User: The target is a response regulatory domain-containing protein from Cytophagales, possibly just one domain of it.

Target sequence: MKNSKNHYQNIFLIDDDRLFIVKYHKIFTNLVQYVNIEFSMSAATALVKLEDLHTKSRFPELITLDWNLRMGGGELFLEKFEQQFAHLYPNTKVLVISGMAREIAAAKQADYPFVIDVLPKPVSMKELSQIL

Starting minibinder: DELKEFLATLTLEELKIIYDALMDGYFEPLEERAENGKKYDEINKAIYDALQPIINEVIKAIYEKEDEEEEEEAQ

In silico complex, binder last:
């Protein structure tokens, strides 16, 4: 049995599709009691927001990353997260969600140990419950 | 909780209109500025920080209303 006290308090969603933001928000709110969810729609704003959350001591335990963000944003996020945050938050995990080029995204998992899985889009509640 | 109570009085279509308006009018333009290398100044940060919890409540109201309509159709 996992430690039930505040295992997942903060989850951060990165997806440029507002409909998937609603879908994942619903799924995580159903799976995790009292979770705080924030989101961004680009790698650039996600990194700025994560720095803000870092200064407030509210850094997320789980980040979901749409691999197919515009302008190569999925890979850009992984590179910058590794540089700026990974050493500070060894327990923070990134879940990569990929609608296209999943094989390329999965190959990146070996380069980024904080990436716990690469799942195809759309992700089901069953798949997400297995991650938690 | 006055916001949550107000949103509960709205239809699903009204909630989706509000969500789209907040995303189109404010949230996405701020995201676009950051992607284009514009500085993330204190005014834009304050607007972004104020919007996130409001949009979260609208999102919750949307899927709660969707669940209500599914239950009514199943009866």
């Amino acid at each position: 049995m996992k430690n039930s006290k505040n295992h997942y308090q903060n989850i951060f969603l990165i997806d440029d599709d507002r409909l998937f933001i609603v879908k994942y928000h619903k799924i995580f709110t159903n799976l995790v009691q009292y979770v705080n969810i924030e989101f961004s729609m680009s790698a650039a704003t996600a990194l700025v927001k994560l720095e803000d959350l870092h200064t407030k001591s509210r850094f997320p335990e789980l980040i979901t990353l749409d691999w197919n963000l515009r302008m190569g944003g999925g890979e850009l996020f992984l590179e910058k997260f590794e540089q700026q945050f990974a050493h500070l938050y060894p327990n923070t995990k990134v879940l990569v969600i990929s609608g296209m080029a999943r094989e390329i995204a999965a190959a990146k998992q070996a380069d980024y140990p904080f990436v716990i899985d690469v799942l195809p889009k759309p992700v089901s509640m069953k798949e997400l419950s297995q991650i938690l | 909780d006055e916001l949550k109570e107000f949103l509960a009085t709205l239809t699903l279509e009204e909630l989706k209109i509000i969500y789209d308006a907040l995303m189109d009018g404010y949230f996405e333009p701020l995201e676009e500025r950051a992607e284009n290398g514009k500085k993330y100044d204190e005014i834009n940060k304050a607007i972004y920080d104020a919007l996130q919890p409001i949009i979260n409540e609208v999102i919750k109201a949307i899927y709660e209303k969707e669940d209500e309509e599914e239950e009514e159709e199943a009866q």

Model: All structures and shifts in binding described here are computed, not measured.

User: What comes of the first step, E35->K and N56->Q in the binder?

Model: Binder E35 rests against target S42, while N56, in helix 3, hydrogen-bonds to target H25 and the I37 backbone. The pair is predicted to improve binding and gives the new running best. K35 has no lasting contact, and the longer Q56 keeps the asparagine's bonds. Elsewhere, binder L30 settles against target T45 and V48, and binder E28 loses its salt bridge to target R18. A shift in seating may explain the gain, but neither change is isolated.

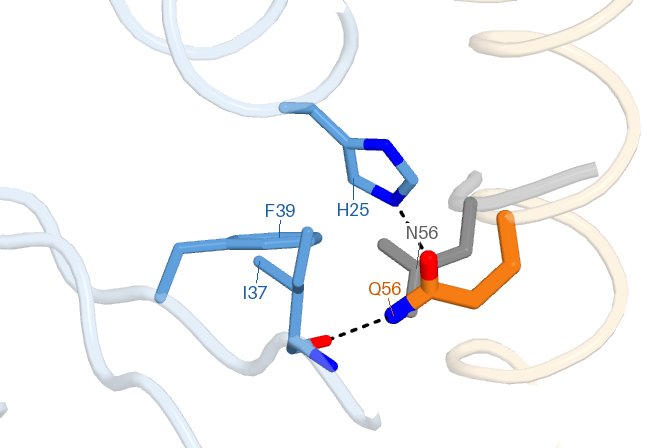
N56->Q beside target H25, I37 and F39, with the old side chain gray, the new one orange and target residues blue. Throughout, dashed lines are the polar contacts of just the one model drawn; a bond that most other predictions lack is treated as absent in the text.

User: What about F27->M, L30->Q and R33->E in helix 2?

Model: F27 lies against target F39, S40 and M41, L30 against target T45, V48 and K49, and R33 forms a salt bridge with target D52. Predicted binding is far weaker, so the changes are dropped. No reliable placement emerges, but glutamine may suit the partly nonpolar patch poorly, and glutamate could repel D52.

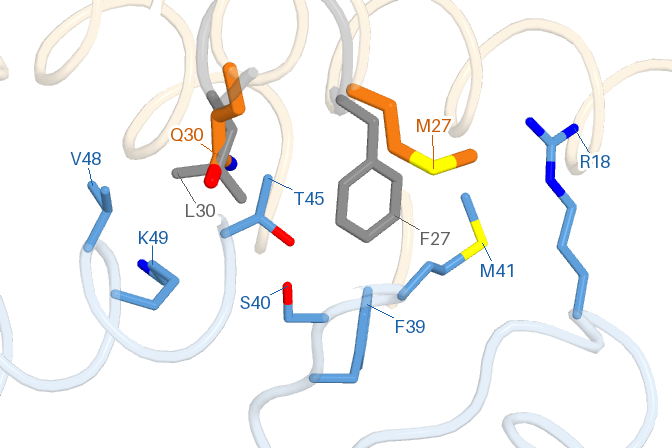
F27->M and L30->Q overlaid on the earlier pose, near target F39, M41, T45 and V48.

User: And F27->G with Q56->L?

Model: F27 covers target F39 through M41, and Q56 bonds to target H25 and I37. This variant is predicted to bind much worse and is set aside. Its position is uncertain. Glycine offers no side chain and tends to loosen helices, while leucine cannot supply glutamine's hydrogen bonds, so either could contribute.

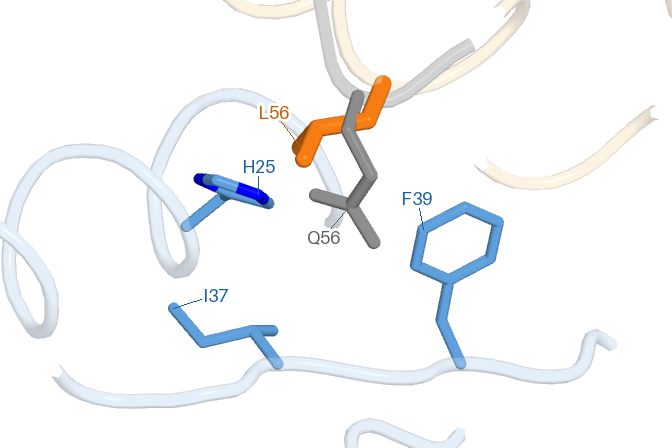
Q56->L overlaid on the earlier pose, with target H25, I37 and F39.

User: How do F27->D, E32->Q and Q52->F fare?

Model: F27 sits on that same patch, E32 has no regular partner, and binder Q52 hydrogen-bonds to target E38. Computed binding goes up, making this the running best. F52 lies against target E38 and F39, D27 touches target M41, and Q32 stays free. Binder Y26 gains a hydrogen bond to the target F39 backbone, and binder M23 meets target M41. The new ring plausibly takes over F39 from the old one, though the credit cannot be divided among the changes.

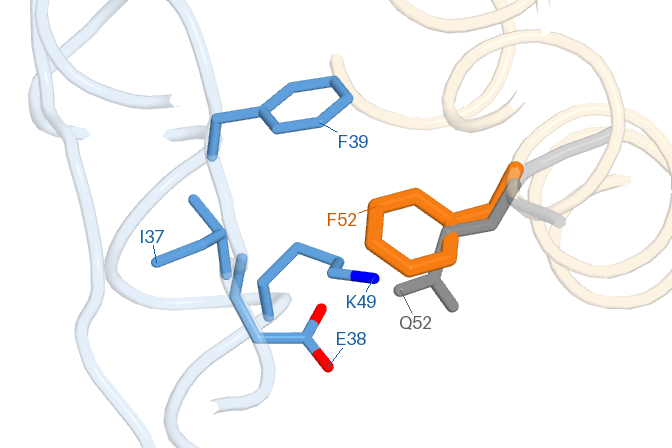
Q52->F with target I37, E38, F39 and K49.

User: What happens with D20->N and Y40->F?

Model: D20, in helix 2, holds target R18 through a salt bridge and a backbone hydrogen bond. Loop residue Y40 has no consistent target contact. Computed binding drops sharply, and the running best stays. N20 still hydrogen-bonds to R18, without the charge pairing. F40 reaches target V48 and D52, while binder R33 loses both, so the loop may be displacing useful contacts.

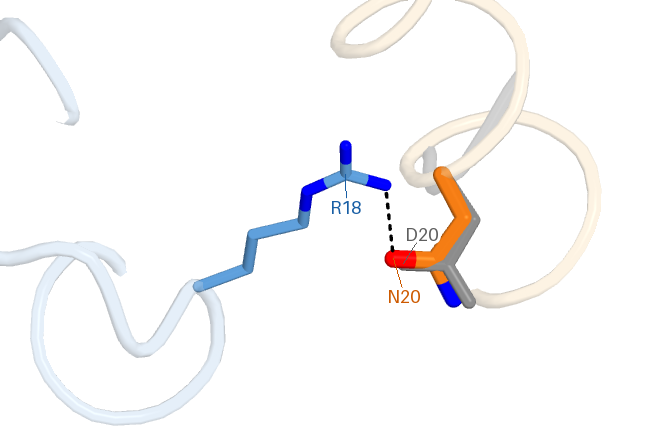
D20->N beside target R18.

User: What about I43->P and E64->N in helix 3?

Model: Neither original residue steadily touches the target. The variant is expected to be a far weaker binder and is discarded. The new residues also stay clear, but binder L30 loses target V48, and binder Y48 loses its bond to target D52. Proline may distort the helix and move its neighbors.

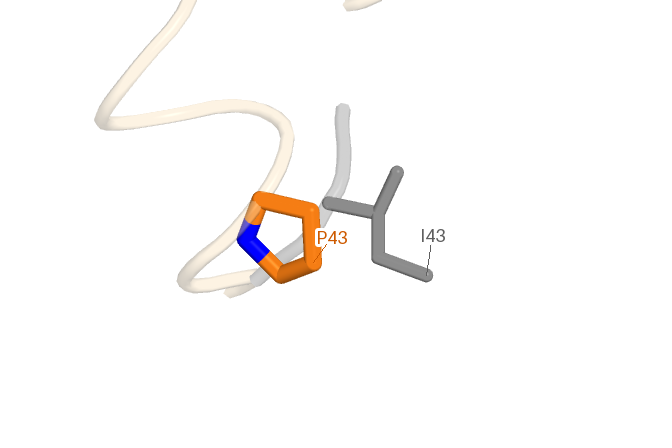
I43->P, with no target residue near enough to draw.

User: And D20->N paired with N44->Y?

Model: D20 pairs with target R18, while N44, in helix 3, has no stable partner. Predicted binding is about the same, so neither change is kept. N20 hydrogen-bonds to R18, and Y44 stays unengaged. The charge at binder position 20 seems dispensable, which points to Y40->F in the earlier loss, unless Y44 compensates here.

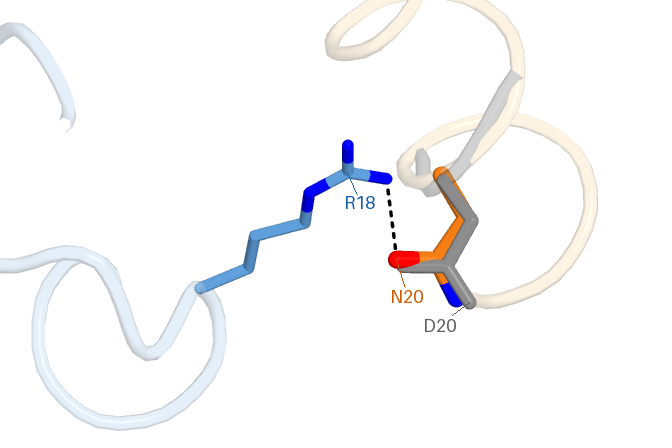
D20->N with target R18.

User: What do K16->F, Y19->E and E31->H do?

Model: Along helix 2, K16 grazes target L19, Y19 lies over target R18 and V22 and bonds to the R18 backbone, and E31 hydrogen-bonds to target S42. Together they are predicted to impair binding severely and are dropped. The complex is too uncertain to read, but losing the tyrosine ring and the glutamate's bond could loosen both ends of the helix.

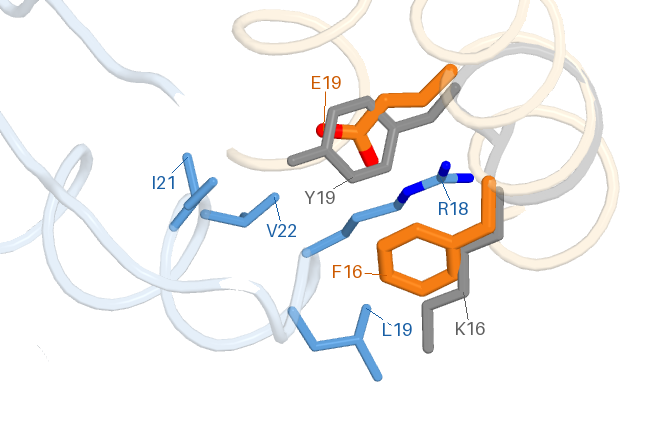
Y19->E and K16->F overlaid on the earlier pose, near target R18, L19, I21 and V22.

User: How about Y26->W, F52->L and D67->Q?

Model: Y26 and F52 both contact target F39, and D67 forms a salt bridge with target K26. Predicted binding is much weaker, leaving the running best in place. There is no trustworthy arrangement to inspect. Tryptophan lacks tyrosine's hydroxyl, leucine has no ring and glutamine has no charge, any of which might matter.

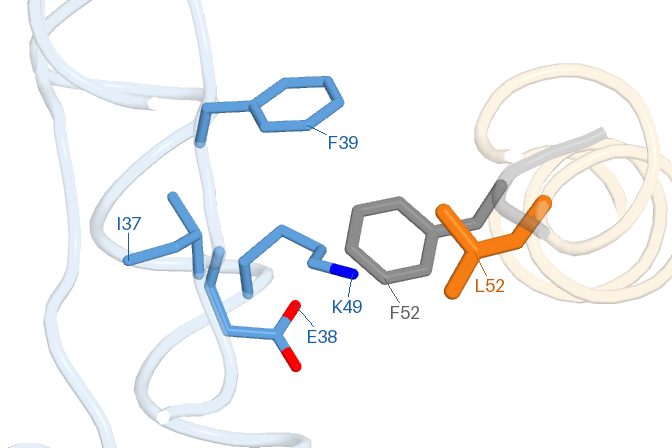
F52->L overlaid on the earlier pose, with target I37, E38, F39 and K49.

User: What follows from M23->K and Y48->I?

Model: M23 nestles among target R18, F39 and M41, while Y48 leans on target K49 and bonds to target D52. Computed binding goes far down, and neither change is retained. The binder's placement is unresolved. Lysine would bring positive charge into a largely nonpolar spot beside R18, and isoleucine cannot replace the tyrosine's hydrogen bond.

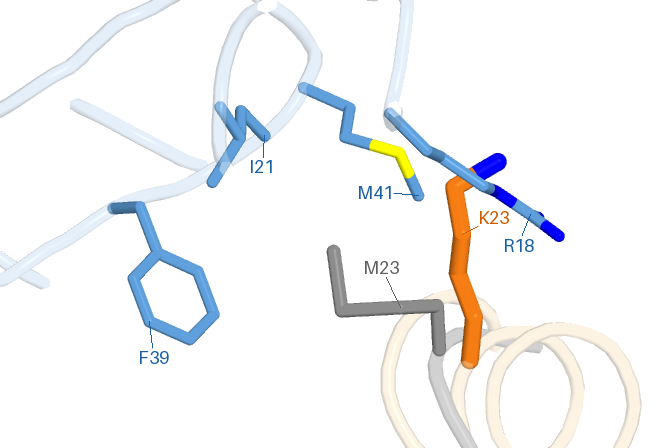
M23->K overlaid on the earlier pose, among target R18, I21, F39 and M41.

User: And K16->E together with D20->N and N44->Y?

Model: K16 brushes target L19, D20 pairs with target R18, and N44 is free. Computed binding is essentially unchanged, and the running best stands. E16 and Y44 make no persistent contact, N20 bonds to R18, and binder K45 now touches target D52. Tolerating a charge reversal suggests that binder position 16 is peripheral.

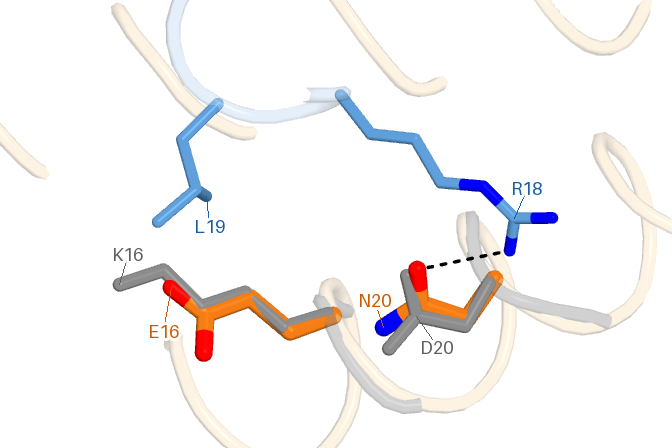
D20->N and K16->E with target R18 and L19.

User: What about D27->N, D41->A and N44->Y?

Model: D27 touches target M41, while binder D41 and N44 have no firm target contact. This design is predicted to bind far worse and is set aside, with no dependable model of its interface. Since N44->Y is tolerated in other steps, suspicion falls on the other changes, but the contacts do not explain the loss.

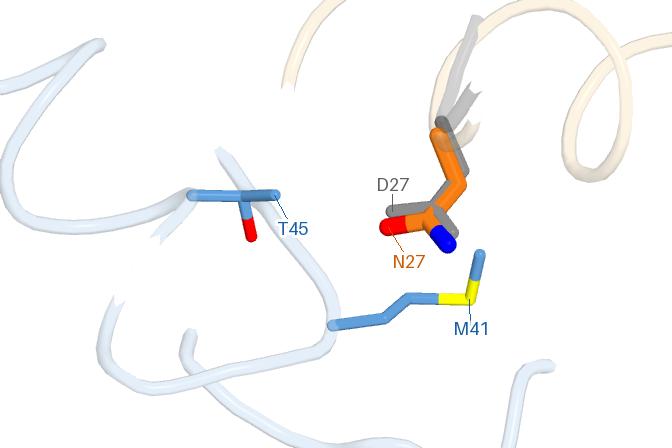
D27->N overlaid on the earlier pose, near target M41 and T45.

User: How does a step with K45->R, D49->G and Q56->M go?

Model: K45 and D49 sit near like charges, target K56 and D52 respectively, and binder Q56 bonds to target H25 and I37. Predicted binding is weaker, so the changes are not kept. R45 skims D52, G49 has no regular contact, and M56 rests on H25 without hydrogen bonds. Binder Y48 also leaves target K49. The lost bonds and a more flexible helix may outweigh any relief from repulsion.

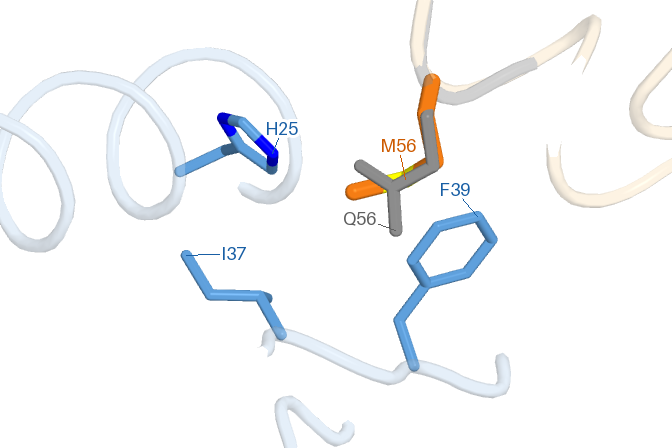
Q56->M with target H25, I37 and F39.

User: What of D24->E and I62->V?

Model: D24, in helix 2, forms a salt bridge with target R18, and I62, in helix 3, just reaches target V22. The result is expected to be a much weaker binder and is discarded. No clear binding mode appears. Glutamate's extra length might spoil the bridge, or valine might weaken the binder's core, but both ideas are speculative.

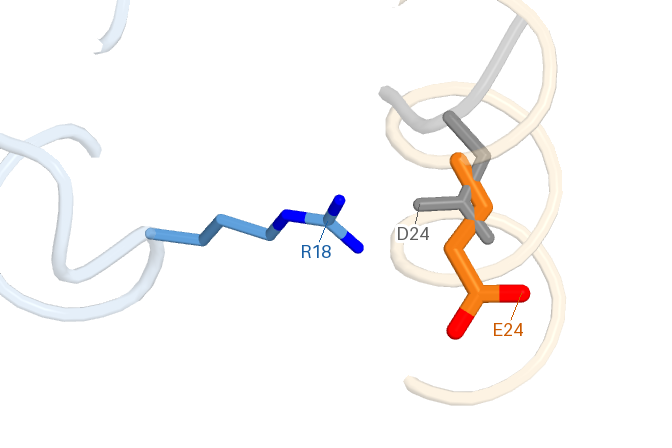
D24->E overlaid on the earlier pose, beside target R18.

User: And Y19->L, Y26->R and L30->H?

Model: Y19 and Y26 bond to the target backbone at R18 and F39, and L30 covers target T45, V48 and K49. Computed binding falls steeply, so the running best holds. New contacts cannot be assigned. Losing both tyrosines probably costs packing and hydrogen bonds, and arginine might be repelled by K49.

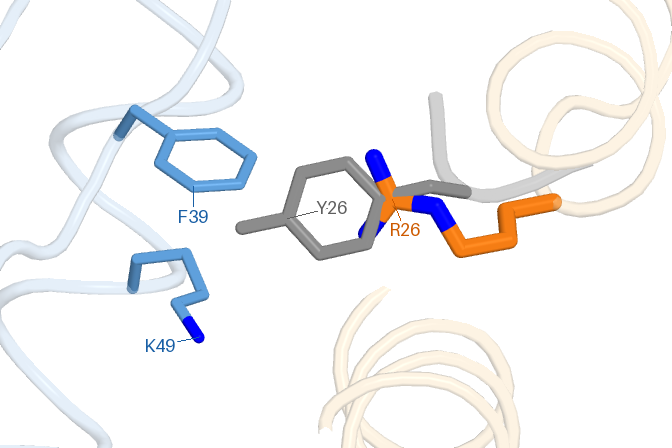
Y26->R overlaid on the earlier pose, with target F39 and K49.

User: What happens with M23->I, D27->W and L30->I?

Model: M23 and D27 both meet target M41, and L30 sits on the target helix bearing V48. These changes are predicted to impair binding greatly and are dropped. The docking is again uncertain. Isoleucine branches close to the backbone and may fit poorly at either site, while tryptophan could crowd M41.

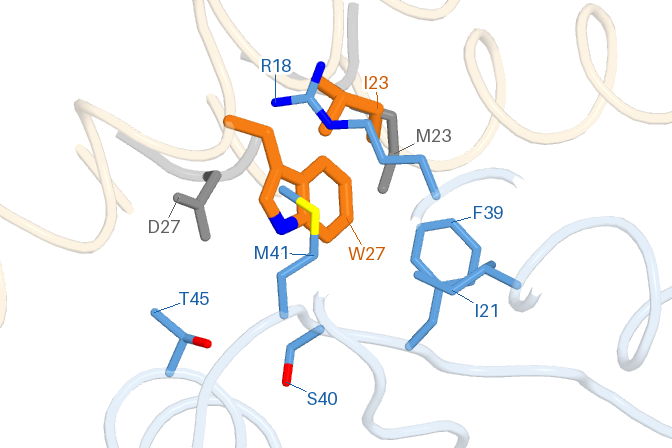
M23->I and D27->W overlaid on the earlier pose, near target R18, F39, M41 and T45.

User: Which design is best overall?

Model: The one carrying E35->K, N56->Q, F27->D, E32->Q and Q52->F. It is predicted to bind far better than the start, with a confidently modelled interface.

Final sequence: DELKEFLATLTLEELKIIYDALMDGYDEPLEQRAKNGKKYDEINKAIYDALFPIIQEVIKAIYEKEDEEEEEEAQ

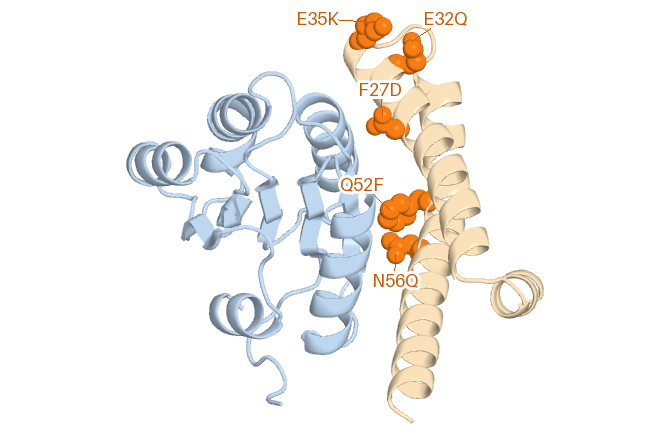
The whole final complex, with the target pale blue, the binder pale orange and side chains that differ from the start as orange spheres.

User: What does this target want from a binder?

Model: The predictions favor nonpolar and aromatic side chains around target F39, supplied by binder M23, Y26, F52, I55 and I59, plus a leucine at binder position 30 against target V48. Polar contacts surround this center. Binder Y19, D20 and D24 engage target R18, with asparagine tolerated at 20. An amide at binder position 56 suits target H25 and the I37 backbone. Binder E31 bonds to target S42, binder R33 and Y48 to target D52, and binder D67 to target K26.

They disfavor variants that strip out the interface tyrosines, put positive charge beside target R18 or negative charge beside target D52, make binder position 56 nonpolar, or add glycine or proline to the helices. Because the changes come in groups, each preference for a single position remains an inference.